# Mutating a nanobody against a DUF6129 domain

The target surface in question was a group of β-strands bordered by short helices and loops, mixing hydrophobic side chains with polar and acidic ones. It belongs to a DUF6129 domain-containing protein from Gammaproteobacteria, and the binder was a 126-residue nanobody.

Target sequence: MIAQEELEQVASHVTTHGLSEQVITELKSKFPGKHFTWCMEDDIHTGKPVYQAEAFSIYVVNSKEHCSVLTNDLDSASGYVLAETVVD

Starting nanobody: QVQLQESGGGLVQAGGSLRLSCAASERTSDDYHIGWFRQGPGKEREFAAAIRFFLGRTYYADSVKGRFTISRDNDKNTVYLQMNSLKPDDTAVYYCAALESSSPSKGLDLRNYAYWGQGTQVTVSS

Predicted starting complex, target first:
Amino acid sequence: MIAQEELEQVASHVTTHGLSEQVITELKSKFPGKHFTWCMEDDIHTGKPVYQAEAFSIYVVNSKEHCSVLTNDLDSASGYVLAETVVD
Amino acid sequence: QVQLQESGGGLVQAGGSLRLSCAASERTSDDYHIGWFRQGPGKEREFAAAIRFFLGRTYYADSVKGRFTISRDNDKNTVYLQMNSLKPDDTAVYYCAALESSSPSKGLDLRNYAYWGQGTQVTVSS
Repeated sequence: MIAQEELEQVASHVTTHGLSEQVITELKSKFPGKHFTWCMEDDIHTGKPVYQAEAFSIYVVNSKEHCSVLTNDLDSASGYVLAETVVD
Repeated sequence: QVQLQESGGGLVQAGGSLRLSCAASERTSDDYHIGWFRQGPGKEREFAAAIRFFLGRTYYADSVKGRFTISRDNDKNTVYLQMNSLKPDDTAVYYCAALESSSPSKGLDLRNYAYWGQGTQVTVSS
């Protein structure tokens, strides 16, 4: 379960600091019950972001033992996907 | 920490197919990448294909695109490399390797991989 306020905190952190392995580590520490994954936007073929900014988008997943599944339902979500915008 | 076991190598005629398997000793996180690297006679080890456990994103070297397919079995902690339309130039020892990284791009570079299998020989005869 992801609260809207938590999503906004995650979005604000990434807006301020960018995306990097250090930022992922910081987010995992700040929200220890949640999964965080960094990818490129073109790694995602289906689904809609729950937050969209110029440099990145946020998707949410419901993670199970075997795989993460993209969802739009914050109540069932257990993790974040931070998708970096592809720059030409 | 992660132990990797390759299987499925062998001798095959040009134009033939083989399927390699890489079994991991335990379930890895979505941050893991499994890569296949190969080393032909007298050559340096080179990237062939990789899969990132997160969403199953796949990457291929140009020399194998369209002929090789990497996939994973969600239930068995196993990654497969399906090699079709094999050529004599594909002759090599094939190694699977594992990397744990949150970065989307580190899986293409052999220098980033911490865990390696023992290798399996693939020989393609003309």

All structures and outcomes here are model predictions, and experiments might show otherwise. Residues are numbered sequentially along each chain, without an antibody numbering scheme. Each round added mutations to the reference, the best design so far. The first reference was the starting nanobody, which the model could not place confidently on the target.

## Round 1: R27F, R52V, S103R

What these mutations did, basically, was reduce predicted binding. They removed arginines from CDR1 and CDR2 and added one to CDR3. Neither design had a reliable pose, so contacts could not explain the decline, and the reference stayed.

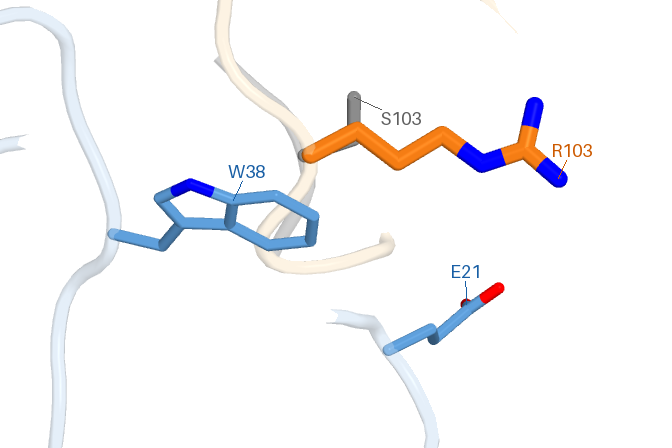
S103R near target Glu21 and Trp38, with the old side chain gray, the new one orange and target residues blue. Each close-up shows one of several predicted models, with close polar atoms joined by dashes; some don't hold up in repeat predictions, and the text doesn't count them.

## Round 2: L55M, S102F, P104I

The model's output for this set was impaired binding to the target. It put a flexible methionine in CDR2 and two bulky hydrophobic residues in CDR3. The pose remained uncertain, and the mutations were dropped.

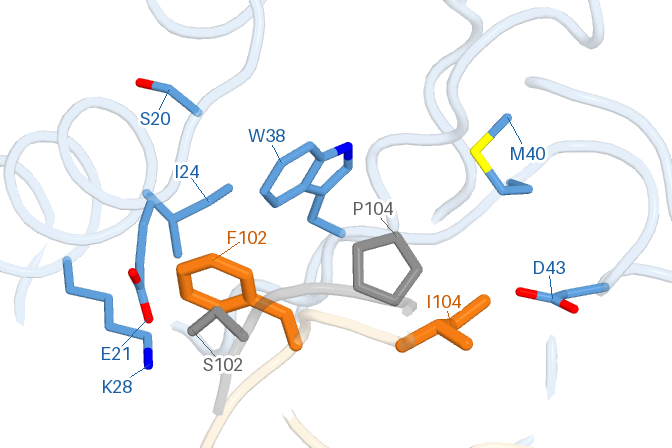
S102F and P104I near target Ile24, Lys28, Trp38 and Met40.

## Round 3: D30R, D31E, P104K

With these mutations, the binder was expected to bind less tightly. They made CDR1 and CDR3 more positive, but again there was no trustworthy pose to interpret. The starting nanobody remained the reference.

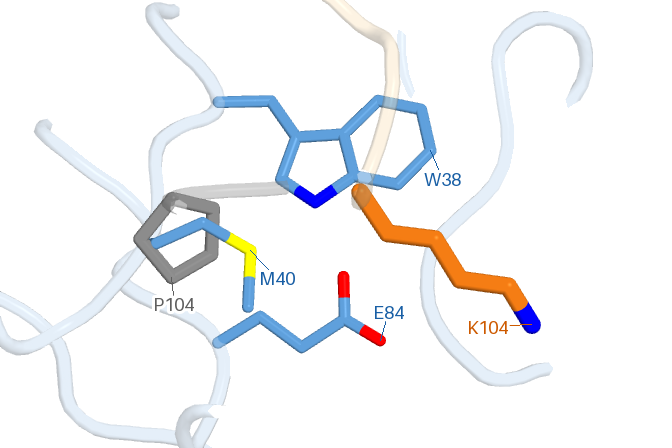
P104K, with the two binders superimposed, near target Trp38, Met40 and Glu84.

## Round 4: S29D, I34V, F54Y, L55F

This combination improved predicted binding and became the reference. A confident pose appeared, with the two new CDR2 aromatics on the target's strands. Tyr54 packed against target His35, Ser63 and Ser68 and hydrogen-bonded to Ser68. Phe55 lay against target Thr37, Cys39, Asp43, Ile44 and Val81.

A hydroxyl suits the first, polar patch, and a plain ring suits the second, more hydrophobic one. Asp29 and Val34 in CDR1 made no stable contact, although their share of the gain could not be separated out.

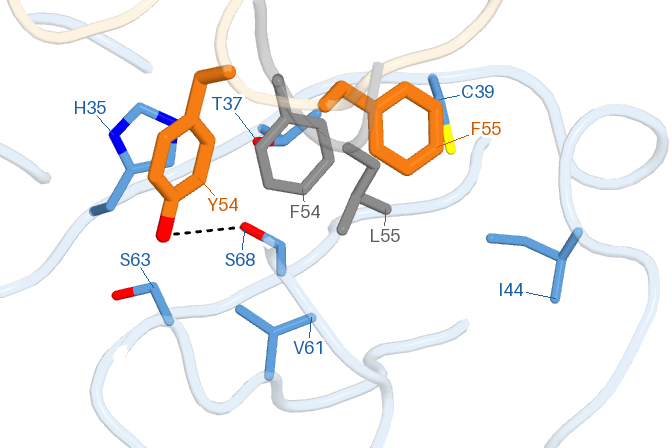
F54Y and L55F, with the binders superimposed, near target His35, Thr37, Cys39, Ile44 and Ser68.

## Round 5: Y54T, Y59N, S102I, P104I

Here the model returned severely impaired binding, and the set was discarded. No reliable pose remained. In the reference, the binder's Ser102 had rested on target Ile24 and its Pro104 on target Trp38, Cys39 and Met40, while Tyr59 only grazed target Asp43. Losing the Tyr54 ring while altering CDR3 probably disturbed two anchors at once.

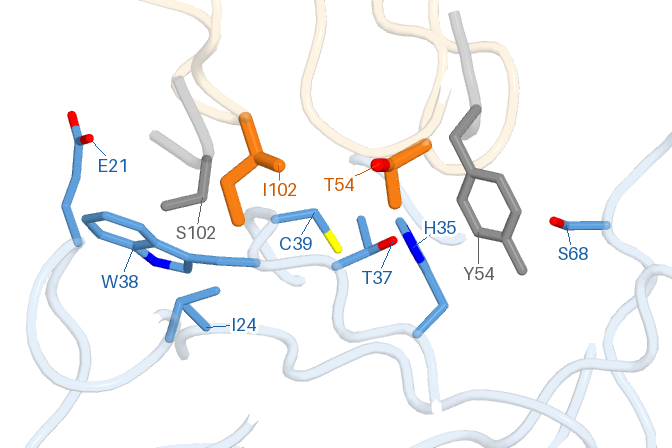
Y54T and S102I, overlaid on the reference pose, near target Ile24, His35, Trp38 and Ser68.

## Round 6: F55P, S103T, P104A

With these changes, the binder was expected to bind far less tightly, and the reference stood. The pose became uncertain. Proline could hardly fill the space of Phe55, and the other mutations altered two CDR3 residues that had lain against target Trp38. Ser103 had also touched target Glu21.

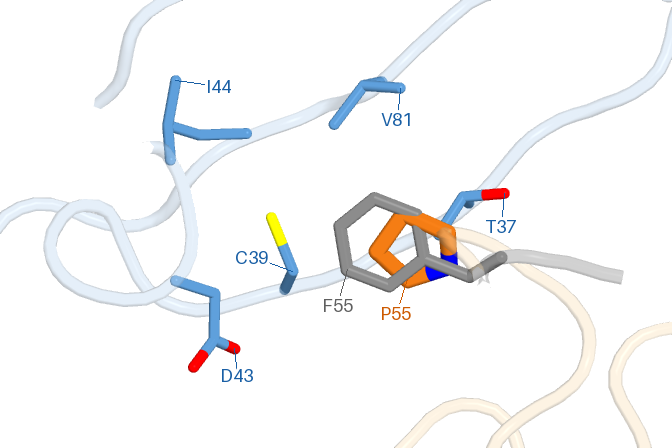
F55P, overlaid on the reference pose, near target Thr37, Cys39, Ile44 and Val81.

## Round 7: H33Y, G56D, A114D

What this trio did was boost predicted binding greatly, making it the new reference. Yet none of these positions, one in each CDR, held a lasting target contact before or after.

The changes lay elsewhere. The binder's Asp31 gained a hydrogen bond to target Thr37, and Tyr54 gained packing on target Thr37 and Val81. Phe55 left target Thr37, while Asn74 and Ser101 lost hydrogen bonds to the target's His66 backbone and Glu21, respectively. The loops may have settled differently, but the contacts do not explain so large a gain.

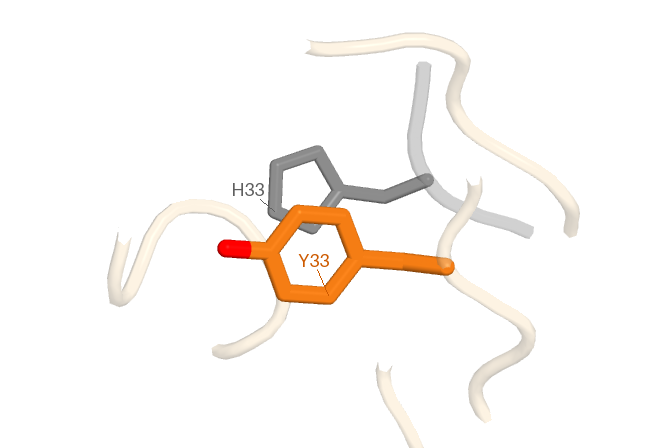
H33Y, with no target residue close enough to draw.

## Round 8: Y54K, S102G, S103I, P104I

The output for these mutations was much weaker predicted binding, so they were dropped. The model no longer found a dependable pose. Lysine replaced the ring that had covered target Thr37, Ser68 and Val81. Glycine removed the hydroxyl of Ser102, a residue that had hydrogen-bonded to target Lys28 and the Phe36 backbone. Both binder residues lying on target Trp38 changed too, leaving several possible causes.

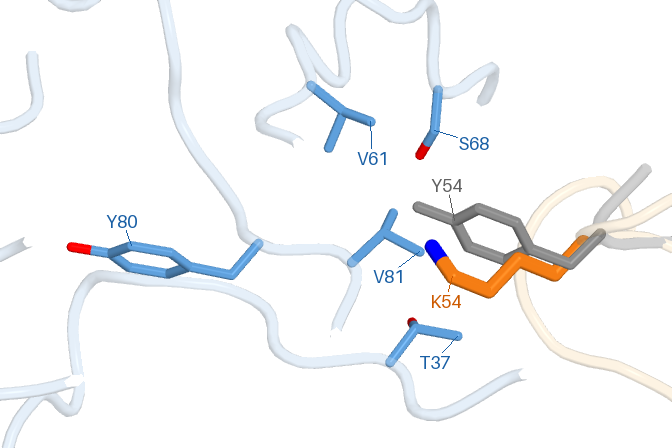
Y54K, overlaid on the reference pose, near target Thr37, Val61, Ser68 and Val81.

## Round 9: D29F, R57N, S102T

This variant was expected to bind far less tightly and was set aside. Arg57 in CDR2 had formed salt bridges with target Asp42 and Asp43, whereas neutral Asn57 managed only packing and a hydrogen bond to the Asp43 backbone. Thr102 kept the backbone pairing with target Trp38 but lost the bonds to Lys28 and Phe36, perhaps because its extra methyl group misdirected the hydroxyl.

Phe29 lost a faint contact with target His66. New contacts from Asp30 to target Ser68 and from Ser103 to target Glu21 evidently did not compensate.

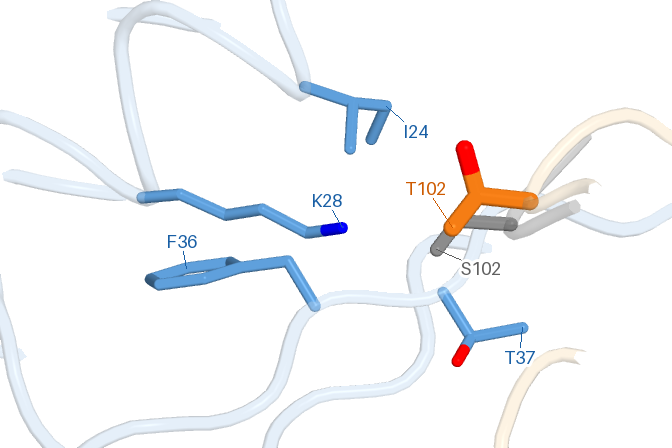
S102T near target Ile24, Lys28, Phe36 and Thr37.

## Round 10: T28L, Y32W, L99F

These mutations raised predicted binding sharply and were carried forward. Leu28, like the threonine before it, only brushed target His66, and positions 32 and 99 still had no persistent target contact.

However, the binder's Arg27 and Asp29 now packed on target His66, and Tyr54 gained a hydrogen bond to target His35. The larger side chains may have braced CDR1 and CDR3 in a favorable shape, though the contacts alone cannot establish that.

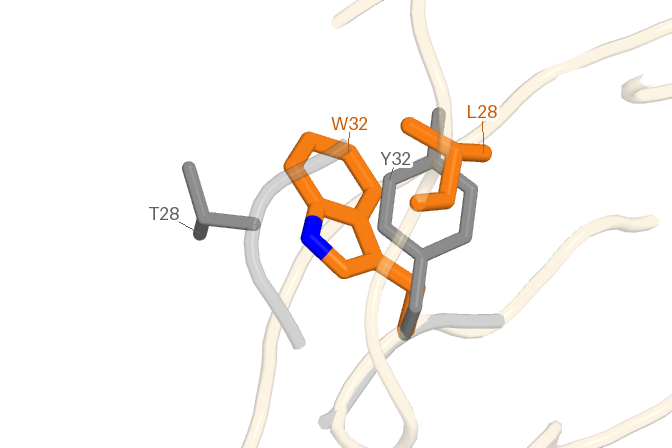
T28L and Y32W, with the binders superimposed and no target residue close enough to draw.

## Round 11: W32Y, Y54F, F55L

The model reported impaired binding for these three returns to starting residues, and the reference held. Without a hydroxyl, Phe54 lost the hydrogen bonds to target His35 and Ser68 and lay on Thr37, Cys39 and Val81. Leu55 reached only target Ile44, where Phe55 had also covered Cys39, Asp43, Leu70 and Val81. Position 32 stayed out of contact.

The binder's Asp31, Arg52 and Ser102 all lost hydrogen bonds to target Thr37, although Asp30 and Asp31 gained bonds to target Ser68 and His35, respectively. This was consistent with the tyrosine and phenylalanine pair helping to align its neighbors.

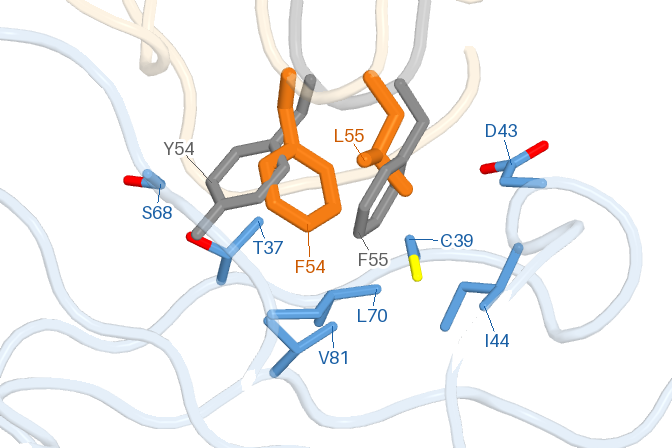
Y54F and F55L near target Thr37, Cys39, Ile44, Ser68 and Val81.

## Round 12: D29H, R52F, F55V, R57K

With this set, the binder was expected to bind much less tightly, and it was rejected. Its placement became uncertain. Arg52 in CDR2 had hydrogen-bonded to target Thr37 and the Trp38 backbone, which a phenylalanine side chain cannot do. Valine also offered less surface than Phe55, and the residues facing target His66 and the two aspartates changed as well.

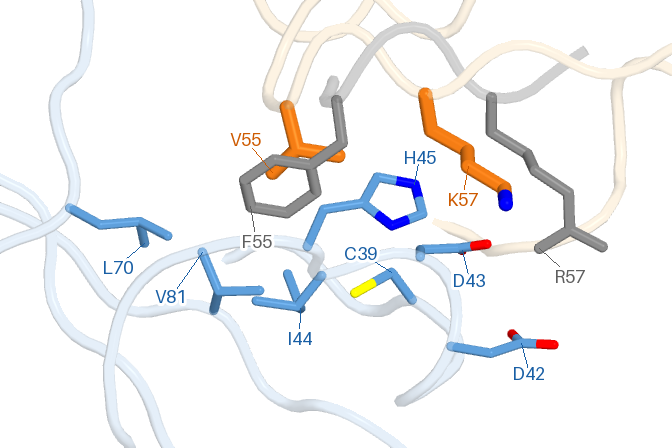
F55V and R57K near target Cys39, Asp42, Asp43 and Ile44.

## Round 13: R27Y, L28E, R57K, S102A

What these mutations did was cut predicted binding heavily, leaving the reference in place. Lys57 kept the salt bridge to target Asp43 but not to Asp42, suggesting that arginine's broader charged group spanned the pair better. Ala102 kept only the backbone pairing with target Trp38, losing bonds to Lys28, Phe36 and Thr37.

Tyr27 traded packing on target His66 for a backbone hydrogen bond, Glu28 still only skimmed it, and Asp29 lost contact with it. The binder's Asp31 replaced Tyr54 in bonding to target His35.

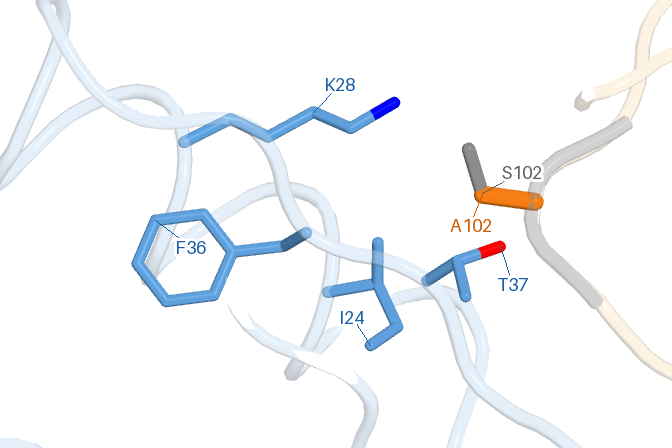
S102A near target Ile24, Lys28, Phe36 and Thr37.

## Round 14: R27N, R52L, Y54H, S102K

The model's output was strongly impaired binding, and nothing was kept. There was no reliable pose. Three hydrogen-bonding residues, Arg52, Tyr54 and Ser102, had changed together, along with the Arg27 that lay on target His66. Lys102 may also have been too long and too positive for a position beside target Lys28.

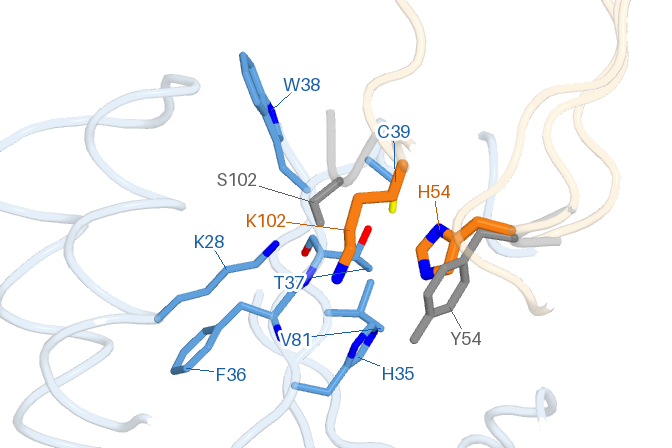
Y54H and S102K, overlaid on the reference pose, near target Lys28, His35, Thr37 and Trp38.

## Round 15: R27L, D30Y, R52L, F55Y

This design was expected to bind far more weakly, so the reference stayed. The model could not place it confidently. Leu52 could not supply the arginine's hydrogen bonds, and Tyr55 brought a hydroxyl to a largely hydrophobic patch. In CDR1, the mutations replaced Arg27 and also Asp30, which had bonded to the backbone of target Ser68.

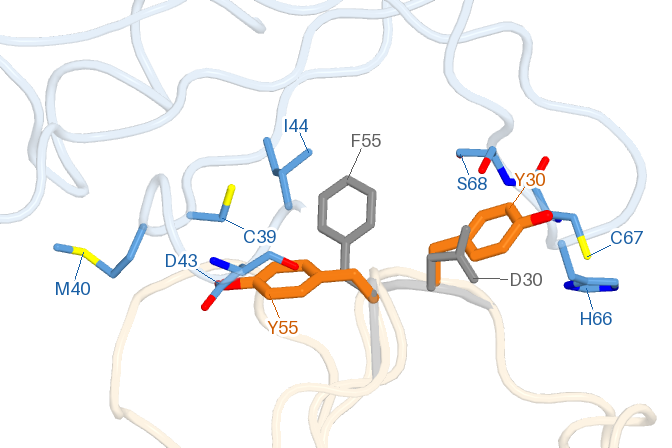
F55Y and D30Y, overlaid on the reference pose, near target Cys39, Ile44, His66 and Ser68.

## Round 16: L28G, F55Y, R57E

These mutations lowered predicted binding steeply and were discarded. The pose was again unresolved. Glu57 would put a negative charge beside target Asp42 and Asp43, making repulsion a likely cause. Tyr55, or a CDR1 loosened by glycine, could also have contributed.

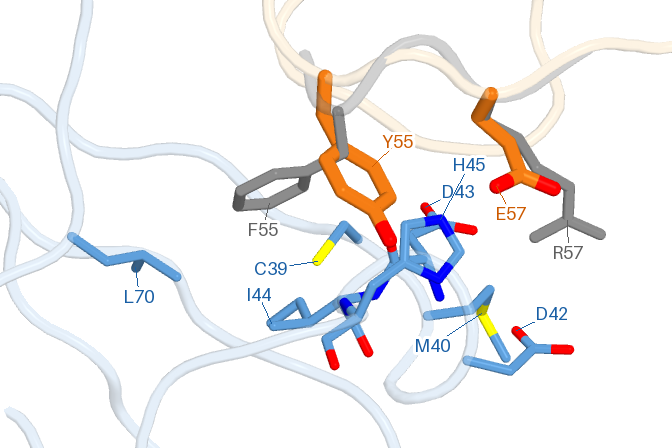
F55Y and R57E, overlaid on the reference pose, near target Asp42, Asp43, Ile44 and Leu70.

## Round 17: L28S, D30N, P104M

For this set the model gave greatly impaired binding, and the reference was unchanged. No convincing pose emerged. Pro104 had fitted against target Trp38, Cys39 and Met40, and methionine, though hydrophobic, lacks proline's restraint on the backbone. CDR1 also lost the bulk of Leu28 and the charge of Asp30, so the cause remained open.

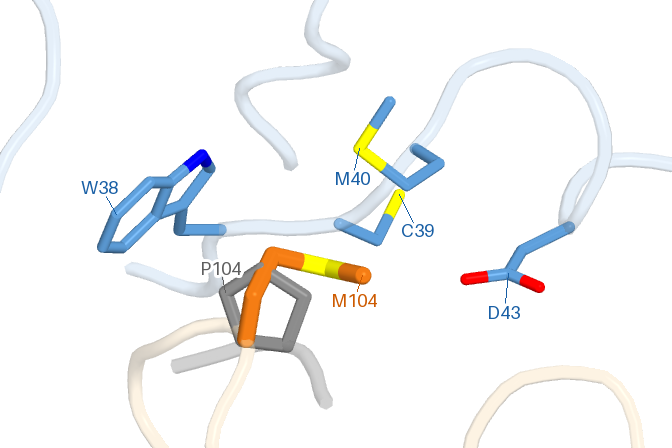
P104M near target Trp38, Cys39, Met40 and Asp43.

## Round 18: Y54F, F55G, S105T

With these mutations, the binder was expected to bind far less tightly, and they were dropped. Gly55 gave up all of the ring's packing and made only a backbone hydrogen bond to target His45. Phe54 took over part of the vacated patch, including target Cys39, Asp43 and Ile44, but lacked the tyrosine's bonds to His35 and Ser68. One ring apparently could not serve both sites.

The binder's Arg52 and Ser102 lost their bonds to target Thr37, and Asp31 gained one to target His35. Position 105 in CDR3 remained out of contact.

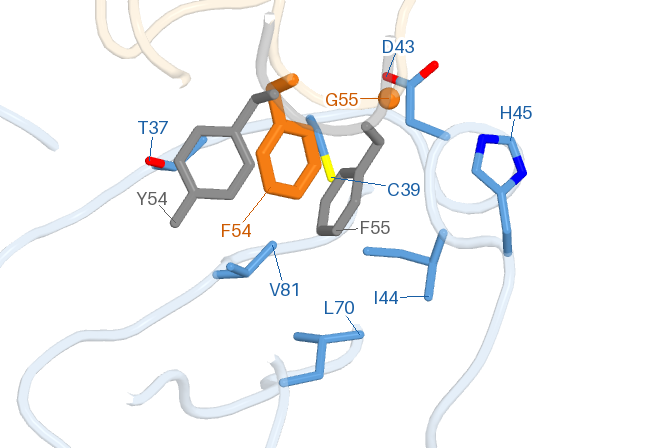
Y54F and F55G near target Thr37, Cys39, Ile44, His45 and Val81.

## What this target wants from a binder

The best design came from round 10. It carried T28L, S29D, Y32W, H33Y, I34V, F54Y, L55F, G56D, L99F and A114D, and had a confident interface and far better predicted binding than the start.

Final nanobody: QVQLQESGGGLVQAGGSLRLSCAASERLDDDWYVGWFRQGPGKEREFAAAIRFYFDRTYYADSVKGRFTISRDNDKNTVYLQMNSLKPDDTAVYYCAAFESSSPSKGLDLRNYDYWGQGTQVTVSS

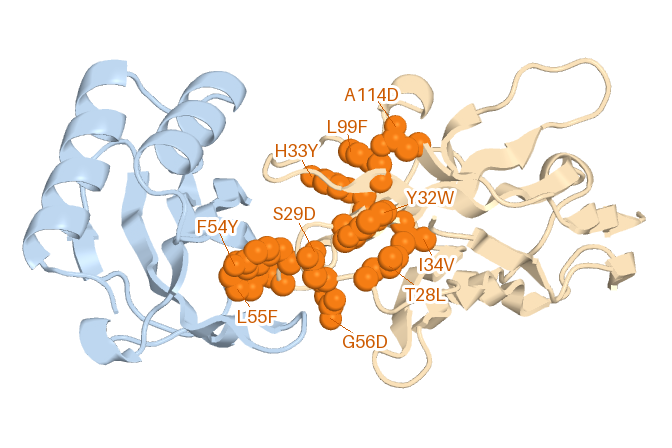
The final complex, with the target pale blue, the binder pale orange and side chains that differ from the start as orange spheres.

Because mutations always came in groups, preferences at single positions are inferences. In CDR2, the predictions favored tyrosine at 54 for bonding to target His35 and Ser68, and phenylalanine at 55 for covering target Cys39, Ile44, Leu70 and Val81. They favored arginine at 52 for target Thr37 and the Trp38 backbone, and at 57 for target Asp42 and Asp43.

In CDR3, they favored a small serine at 102, bonded to target Lys28 and the strand from Phe36 to Trp38, followed by Ser103 and a rigid Pro104 against target Trp38. The binder's Lys106 added a salt bridge to target Glu21. In CDR1, Arg27 and Asp29 rested on target His66, while Asp30 and Asp31 bonded to the target's Ser68 backbone and Thr37.

The predictions argued against replacing either CDR2 aromatic, removing or reversing the charge at 57, or substituting Arg52, Ser102 or Pro104. Both large predicted gains came from mutations with little or no target contact, so the model favored keeping the contact residues and varying the positions around them.